Target, a DUF4911 domain-containing protein from Planctomycetota (possibly a single domain of it): MEFQTVGQEKDRFYSRLSMIPGIRPMPSVGDWILLQVARPAEVARRVARKFDATIISVPRHVDGAVRVTVRDPKTNERLLRTLREAVA

Starting design, a 72-residue minibinder: NEYAKSLVDLRGYAEIEFRPDGNSVHTVYQREADANRVTVILVATDDGEAEIFVMAGTAAQMEQFRRMIKKN

Predicted starting complex, target first:
Amino acid sequence: MEFQTVGQEKDRFYSRLSMIPGIRPMPSVGDWILLQVARPAEVARRVARKFDATIISVPRHVDGAVRVTVRDPKTNERLLRTLREAVA
Amino acid sequence: NEYAKSLVDLRGYAEIEFRPDGNSVHTVYQREADANRVTVILVATDDGEAEIFVMAGTAAQMEQFRRMIKKN
């Protein structure tokens, strides 16, 4: 079994996020990604219903964005599907 | 303010913006190795709580992030 690093999964997740219409990821340091979206509060609400409260948040001091946590690949795939629906 | 700064490694960074705004303070730090490798740290404090963003990318990406920082 091959072990993937958190950085490798983050890069894969980032790339996949950039392909979702209505989402523009921004490069960050750490196990989270800042996503530029049109309606951050609504997007965060829709996503949070399907995950625990730590998966997504709306920054208080940055406009037009949500902050998402990078998890394991299986969780990140669920998050990609959910985000696609939330921004549609 | 000083406590929030203690949570990040600011060695090599220049403070490029200090913006008091009511009950909050935004301090922006930047380090630039070259145009393709820019790091920006936003430390935003509000009534004793802090939000910290460590961002790293191209100069254009970091300029966009800086434009997203709330003004008021």

The site on the target combines strand residues, including Met26, Trp32, Leu34, Gln36 and Arg67, with two loops, Pro27 to Val29 and Pro59 to Gly64. The binder meets it mainly through its fourth strand and second helix.

Every effect described here is computed from a predicted structure, and neither structures nor outcomes are measured. Each mutant carries one edit to the binder and is compared with the reference, the best design so far.

## Mutant 1

Q: Met55, on the binder's fourth strand, rests against target Met26, Ser28, Trp32 and Leu34. What does p.Met55Ile do?

A: Predicted binding is reduced. Of those four partners, isoleucine keeps only Trp32, probably because its short, branched chain cannot follow methionine's path.

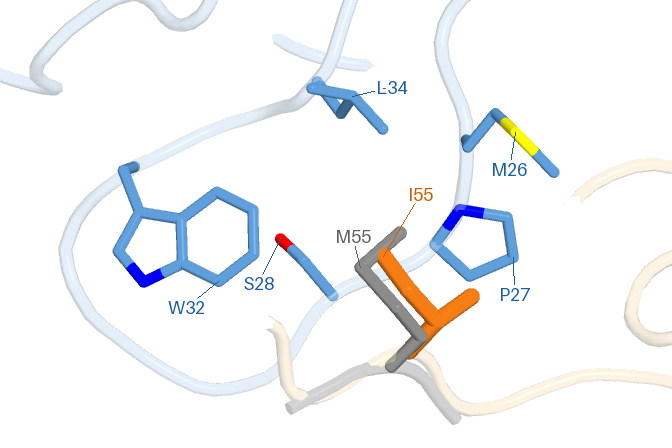
Here p.Met55Ile appears with the old side chain in gray, the new in orange, and target residues, including Met26, Trp32 and Leu34, in blue. These views use one predicted model apiece and draw its polar contacts as dashes; the description keeps to bonds found in a majority of the models.

## Mutant 2

Q: Phe65, in the binder's second helix, contacts target Leu34 and Val62. How does p.Phe65Leu fare?

A: This mutant is expected to be a weaker binder. Leucine only grazes target Met26 and Leu34, suggesting that it is too small to span this hydrophobic patch.

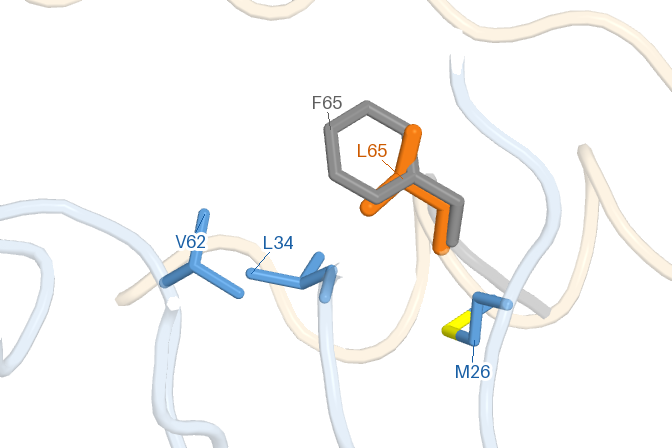
The edit p.Phe65Leu is shown beside target Met26, Leu34 and Val62.

## Mutant 3

Q: Binder Val54, on the fourth strand, touches target Val29 and shares a backbone hydrogen bond with it. What follows from p.Val54Gln?

A: Predicted binding is essentially unchanged, and valine stays. Glutamine keeps both interactions, and backbone pairing plausibly depends little on this side chain.

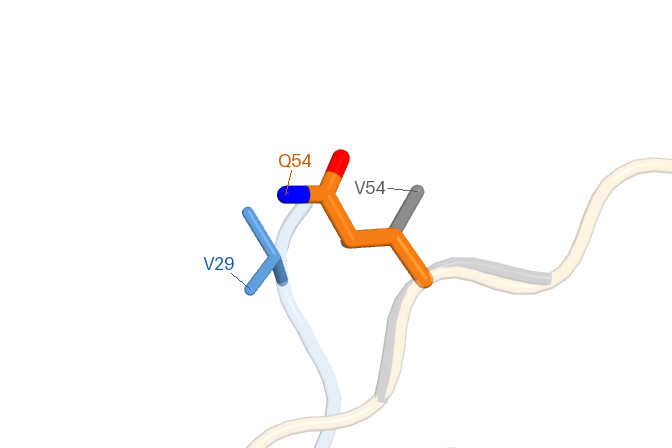
Target Val29 is drawn next to p.Val54Gln.

## Mutant 4

Q: Leu42, on the binder's third strand, just brushes target His61 and Val62. What is the effect of p.Leu42Ala?

A: The predicted effect is negative. Alanine has no lasting contact with the target. So little direct contact is lost that leucine may instead serve to support neighboring binder residues.

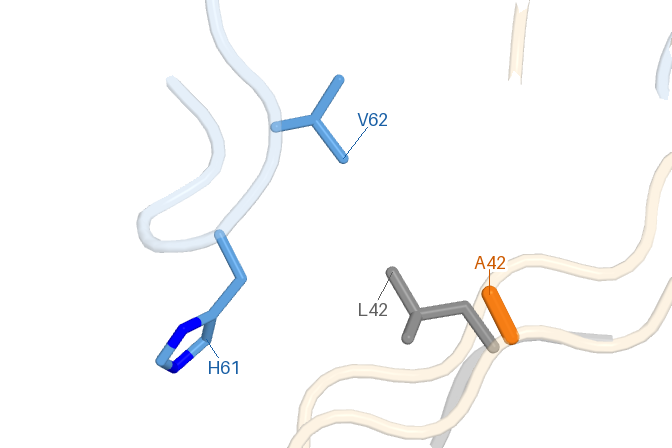
The view shows p.Leu42Ala with target His61 and Val62.

## Mutant 5

Q: Binder Met68, in the second helix, lies against target Gln36 and Val62 and makes a backbone hydrogen bond with Asp63. What happens with p.Met68Glu?

A: Predicted binding is sharply reduced. The complex cannot be modelled reliably, so the new contacts are unknown. A carboxylate would likely be costly to bury beside target Val62 and the acidic Asp63.

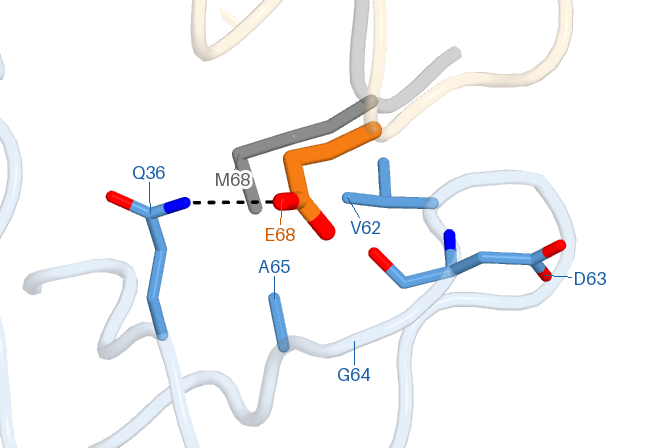
Target Gln36, Val62 and Asp63 accompany p.Met68Glu.

## Mutant 6

Q: Phe53, on the binder's fourth strand, meets target Trp32, Leu34, Pro59, Val62 and Arg67. How does p.Phe53Lys compare?

A: It is expected to reduce affinity. Lysine retains only Trp32 and Pro59. Binder Glu51 also loses target Pro59 and its hydrogen bond to the His61 backbone, while binder Ile52 loses its bond to target Arg67. The broad ring probably seats this stretch of strand.

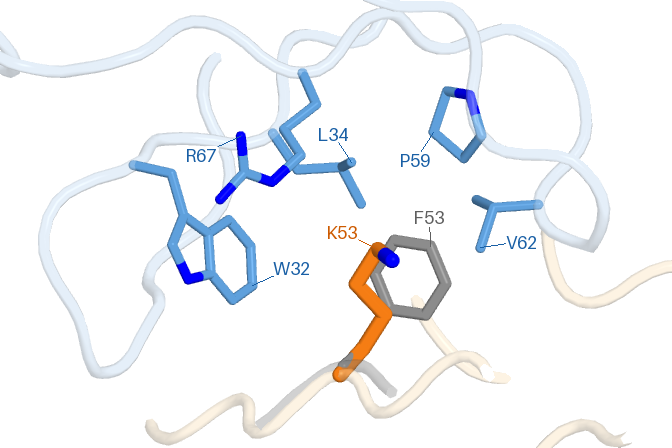
The edit p.Phe53Lys appears among target Trp32, Leu34, Pro59, Val62 and Arg67.

## Mutant 7

Q: With p.Phe65Met, a flexible chain replaces the ring that touches target Leu34 and Val62. What results?

A: A much weaker binder is expected. Methionine merely skims target Met26, and binder Ile52, Met55 and Lys70 each lose an interaction. Together with the leucine result, this suggests that hydrophobicity cannot substitute for the ring's shape.

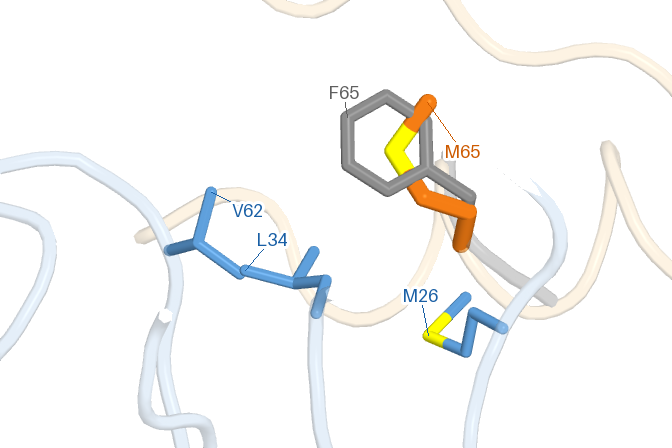
Target Met26, Leu34 and Val62 are drawn around p.Phe65Met.

## Mutant 8

Q: Binder loop residue Lys70 lies along target Arg60 to Asp63, hydrogen bonding to the Arg60 and His61 backbones and forming a salt bridge with Asp63. What does p.Lys70Gln do?

A: The predicted effect is about neutral, and lysine stays. Glutamine keeps the backbone bond to target His61 and touches His61 and Asp63. The salt bridge appears dispensable.

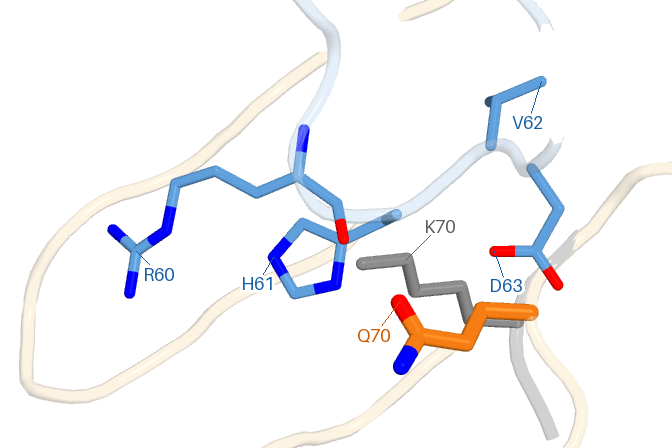
The view shows p.Lys70Gln with target Arg60 to Asp63.

## Mutant 9

Q: Ala50, on the binder's fourth strand, has no consistent target contact. How does p.Ala50Asp fare?

A: Predicted binding is improved, and this mutant becomes the reference. Aspartate has no consistent contact either, and binder Lys70 loses target Val62, so contacts do not explain the gain. Longer-range attraction to the target's arginines is one possibility.

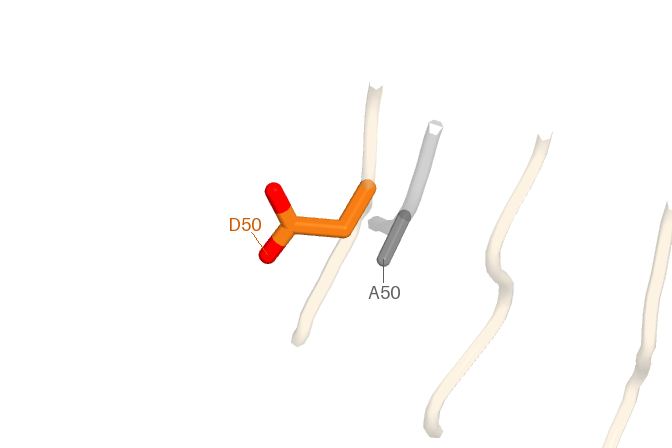
The edit p.Ala50Asp is shown with no target residue near enough to draw.

## Mutant 10

Q: Ala44, on the binder's third strand, sits against target His61. What follows from p.Ala44Leu?

A: The predicted effect is strongly negative. Leucine still touches target His61, and binder Gln64 and Lys70 even gain interactions. The contacts leave the loss unexplained, though extra bulk may crowd the target loop.

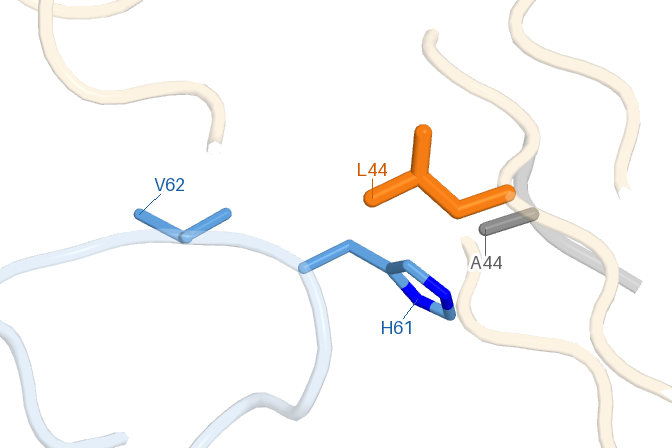
Target His61 and Val62 appear beside p.Ala44Leu.

## Mutant 11

Q: In the current reference, binder Met68 touches target Met26 as well as Gln36 and Val62. What is the effect of p.Met68Phe?

A: It is expected to reduce affinity greatly. The residue keeps target Gln36 and the backbone bond to Asp63 but loses Met26 and Val62, and other contacts rearrange. A rigid ring apparently cannot settle where methionine does.

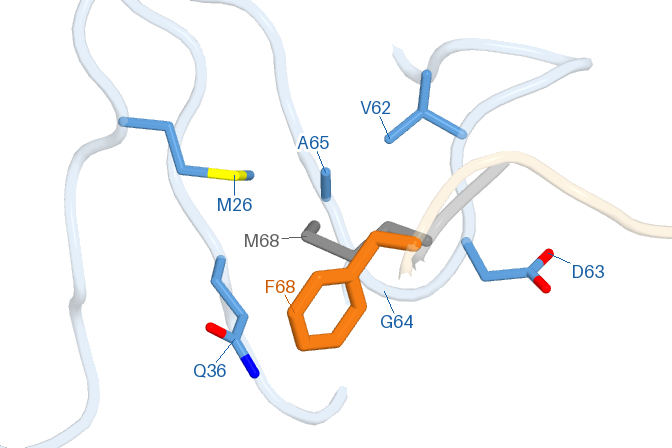
The view shows p.Met68Phe with target Met26, Gln36, Val62 and Asp63.

## Mutant 12

Q: The edit p.Met55Phe puts a ring where methionine meets target Met26, Ser28, Trp32 and Leu34. What happens?

A: Predicted binding is greatly reduced. Phenylalanine keeps every partner and adds target Pro27, while binder Gln64 gains a hydrogen bond to target Gln36. Contacts alone do not account for this result; the ring may fit only with strain.

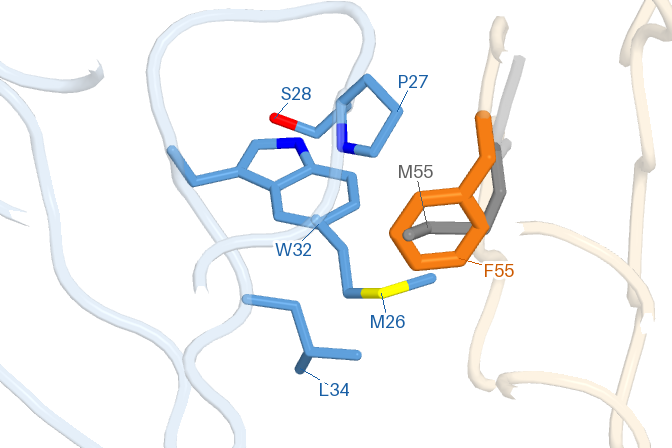
Target Met26, Pro27, Ser28, Trp32 and Leu34 are drawn with p.Met55Phe.

## Mutant 13

Q: With p.Met68Tyr, a hydroxyl-bearing ring replaces the chain touching target Met26, Gln36 and Val62. How does it compare?

A: This mutant is expected to be a far weaker binder. Tyrosine hydrogen bonds to target Gln36 but, like phenylalanine, loses Met26 and Val62. The new bond seems a poor exchange for that nonpolar packing.

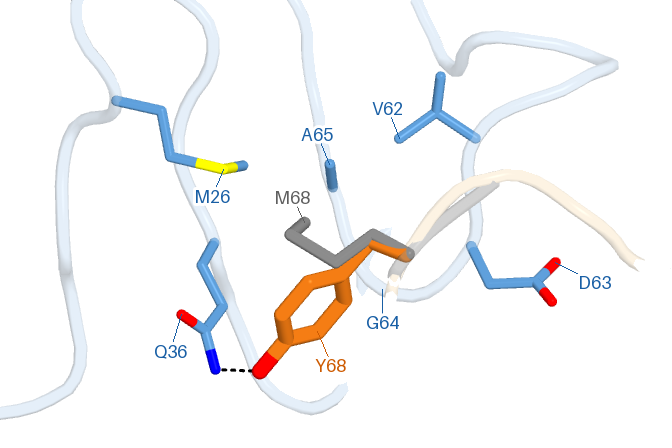
The edit p.Met68Tyr appears with target Met26, Gln36, Val62 and Asp63.

## Mutant 14

Q: Binder Gln61, in the second helix, contacts target Pro27. What does p.Gln61Phe do?

A: It is expected to enhance affinity, and it joins Asp50 in the reference. Phenylalanine covers target Met26 as well as Pro27, and binder Asp46 gains contact with target Arg60 and a hydrogen bond to target His61. The nonpolar faces of methionine and proline probably suit a ring better than an amide.

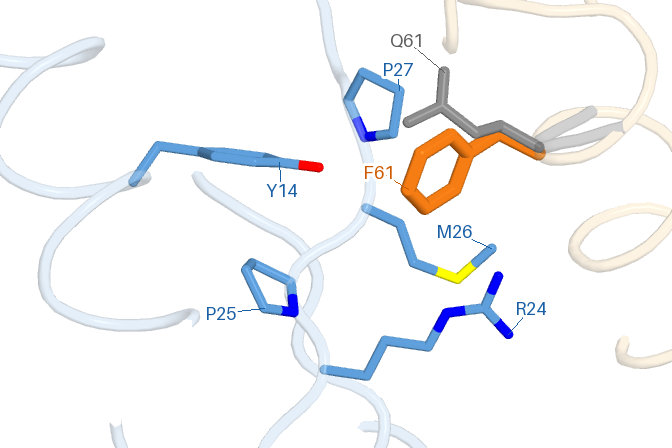
The view shows p.Gln61Phe with target Tyr14 and Arg24 to Pro27.

## Mutant 15

Q: The edit p.Phe53Leu places an aliphatic chain where the ring meets target Trp32, Leu34, Pro59, Val62 and Arg67. What results?

A: The predicted effect is large and negative. Leucine reaches only Trp32, and binder Ile52 loses its backbone bond to target Arg67. As with lysine, the ring's breadth seems to be what is missing.

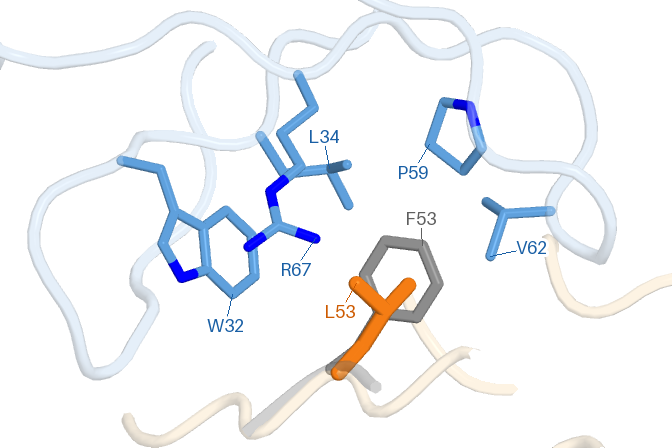
Target Trp32, Leu34, Pro59, Val62 and Arg67 accompany p.Phe53Leu.

## Mutant 16

Q: Binder Met55 still contacts target Met26, Ser28, Trp32 and Leu34. How does p.Met55Leu fare?

A: Predicted binding is steeply reduced. Leucine holds target Trp32 and picks up Pro27 but gives up the rest. All three replacements point to a need for methionine's slender, unbranched shape.

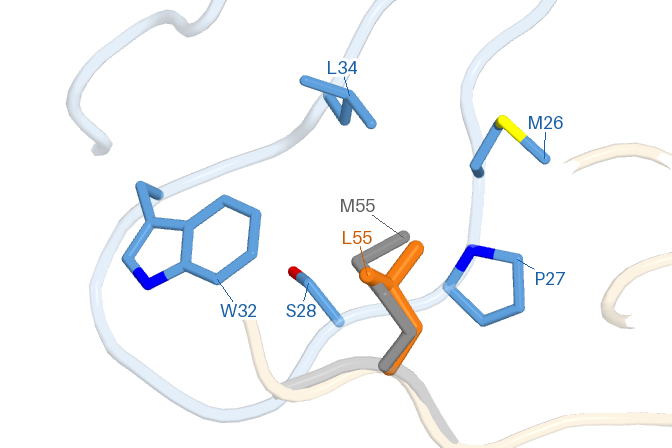
The edit p.Met55Leu is drawn with target Met26, Pro27, Ser28, Trp32 and Leu34.

## Mutant 17

Q: Binder loop residue Ile69 makes only glancing contact with target His61. What follows from p.Ile69Leu?

A: A much weaker binder is expected. Leucine brushes target His61 and Val62, binder Asp46 loses its recently gained interactions, and binder Phe53 parts from target Arg67. Isoleucine may help position the interface indirectly.

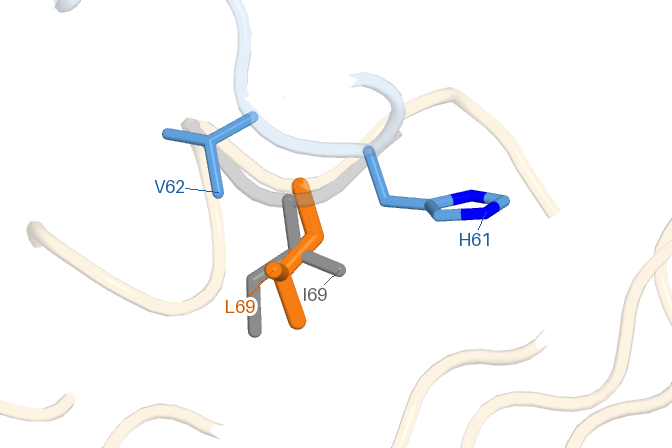
Target His61 and Val62 are shown beside p.Ile69Leu.

## What the target wants

The best design overall carries p.Ala50Asp/p.Gln61Phe and is predicted to bind far better than the starting design.

Final sequence: NEYAKSLVDLRGYAEIEFRPDGNSVHTVYQREADANRVTVILVATDDGEDEIFVMAGTAAFMEQFRRMIKKN

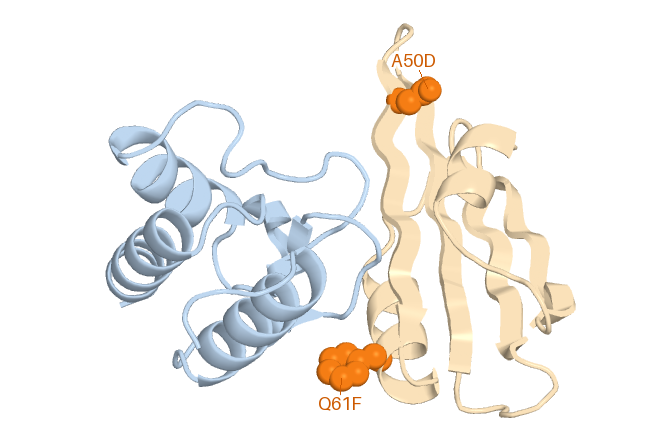
The final complex is shown with the target in pale blue, the binder in pale orange and the changed side chains as orange spheres.

The predictions favor a closely fitted hydrophobic core on the binder: aromatic rings at Phe53 and Phe65 and flexible, unbranched chains at Met55 and Met68, together covering target Met26, Trp32, Leu34 and Val62. Backbone hydrogen bonds from binder Val54 and Ala56 to target Val29 and Pro27 border this core. Around it, the predictions prefer binder Phe61 over target Met26 and Pro27, an aspartate at binder position 50, and a small Ala44, with Leu42 and Ile69 left intact despite their faint contacts. Binder positions 54 and 70 tolerate glutamine.

For predicted affinity, the edits to avoid are those that put charge in the core, trade its rings for chains, replace its methionines with branched or aromatic residues, or add bulk at position 44.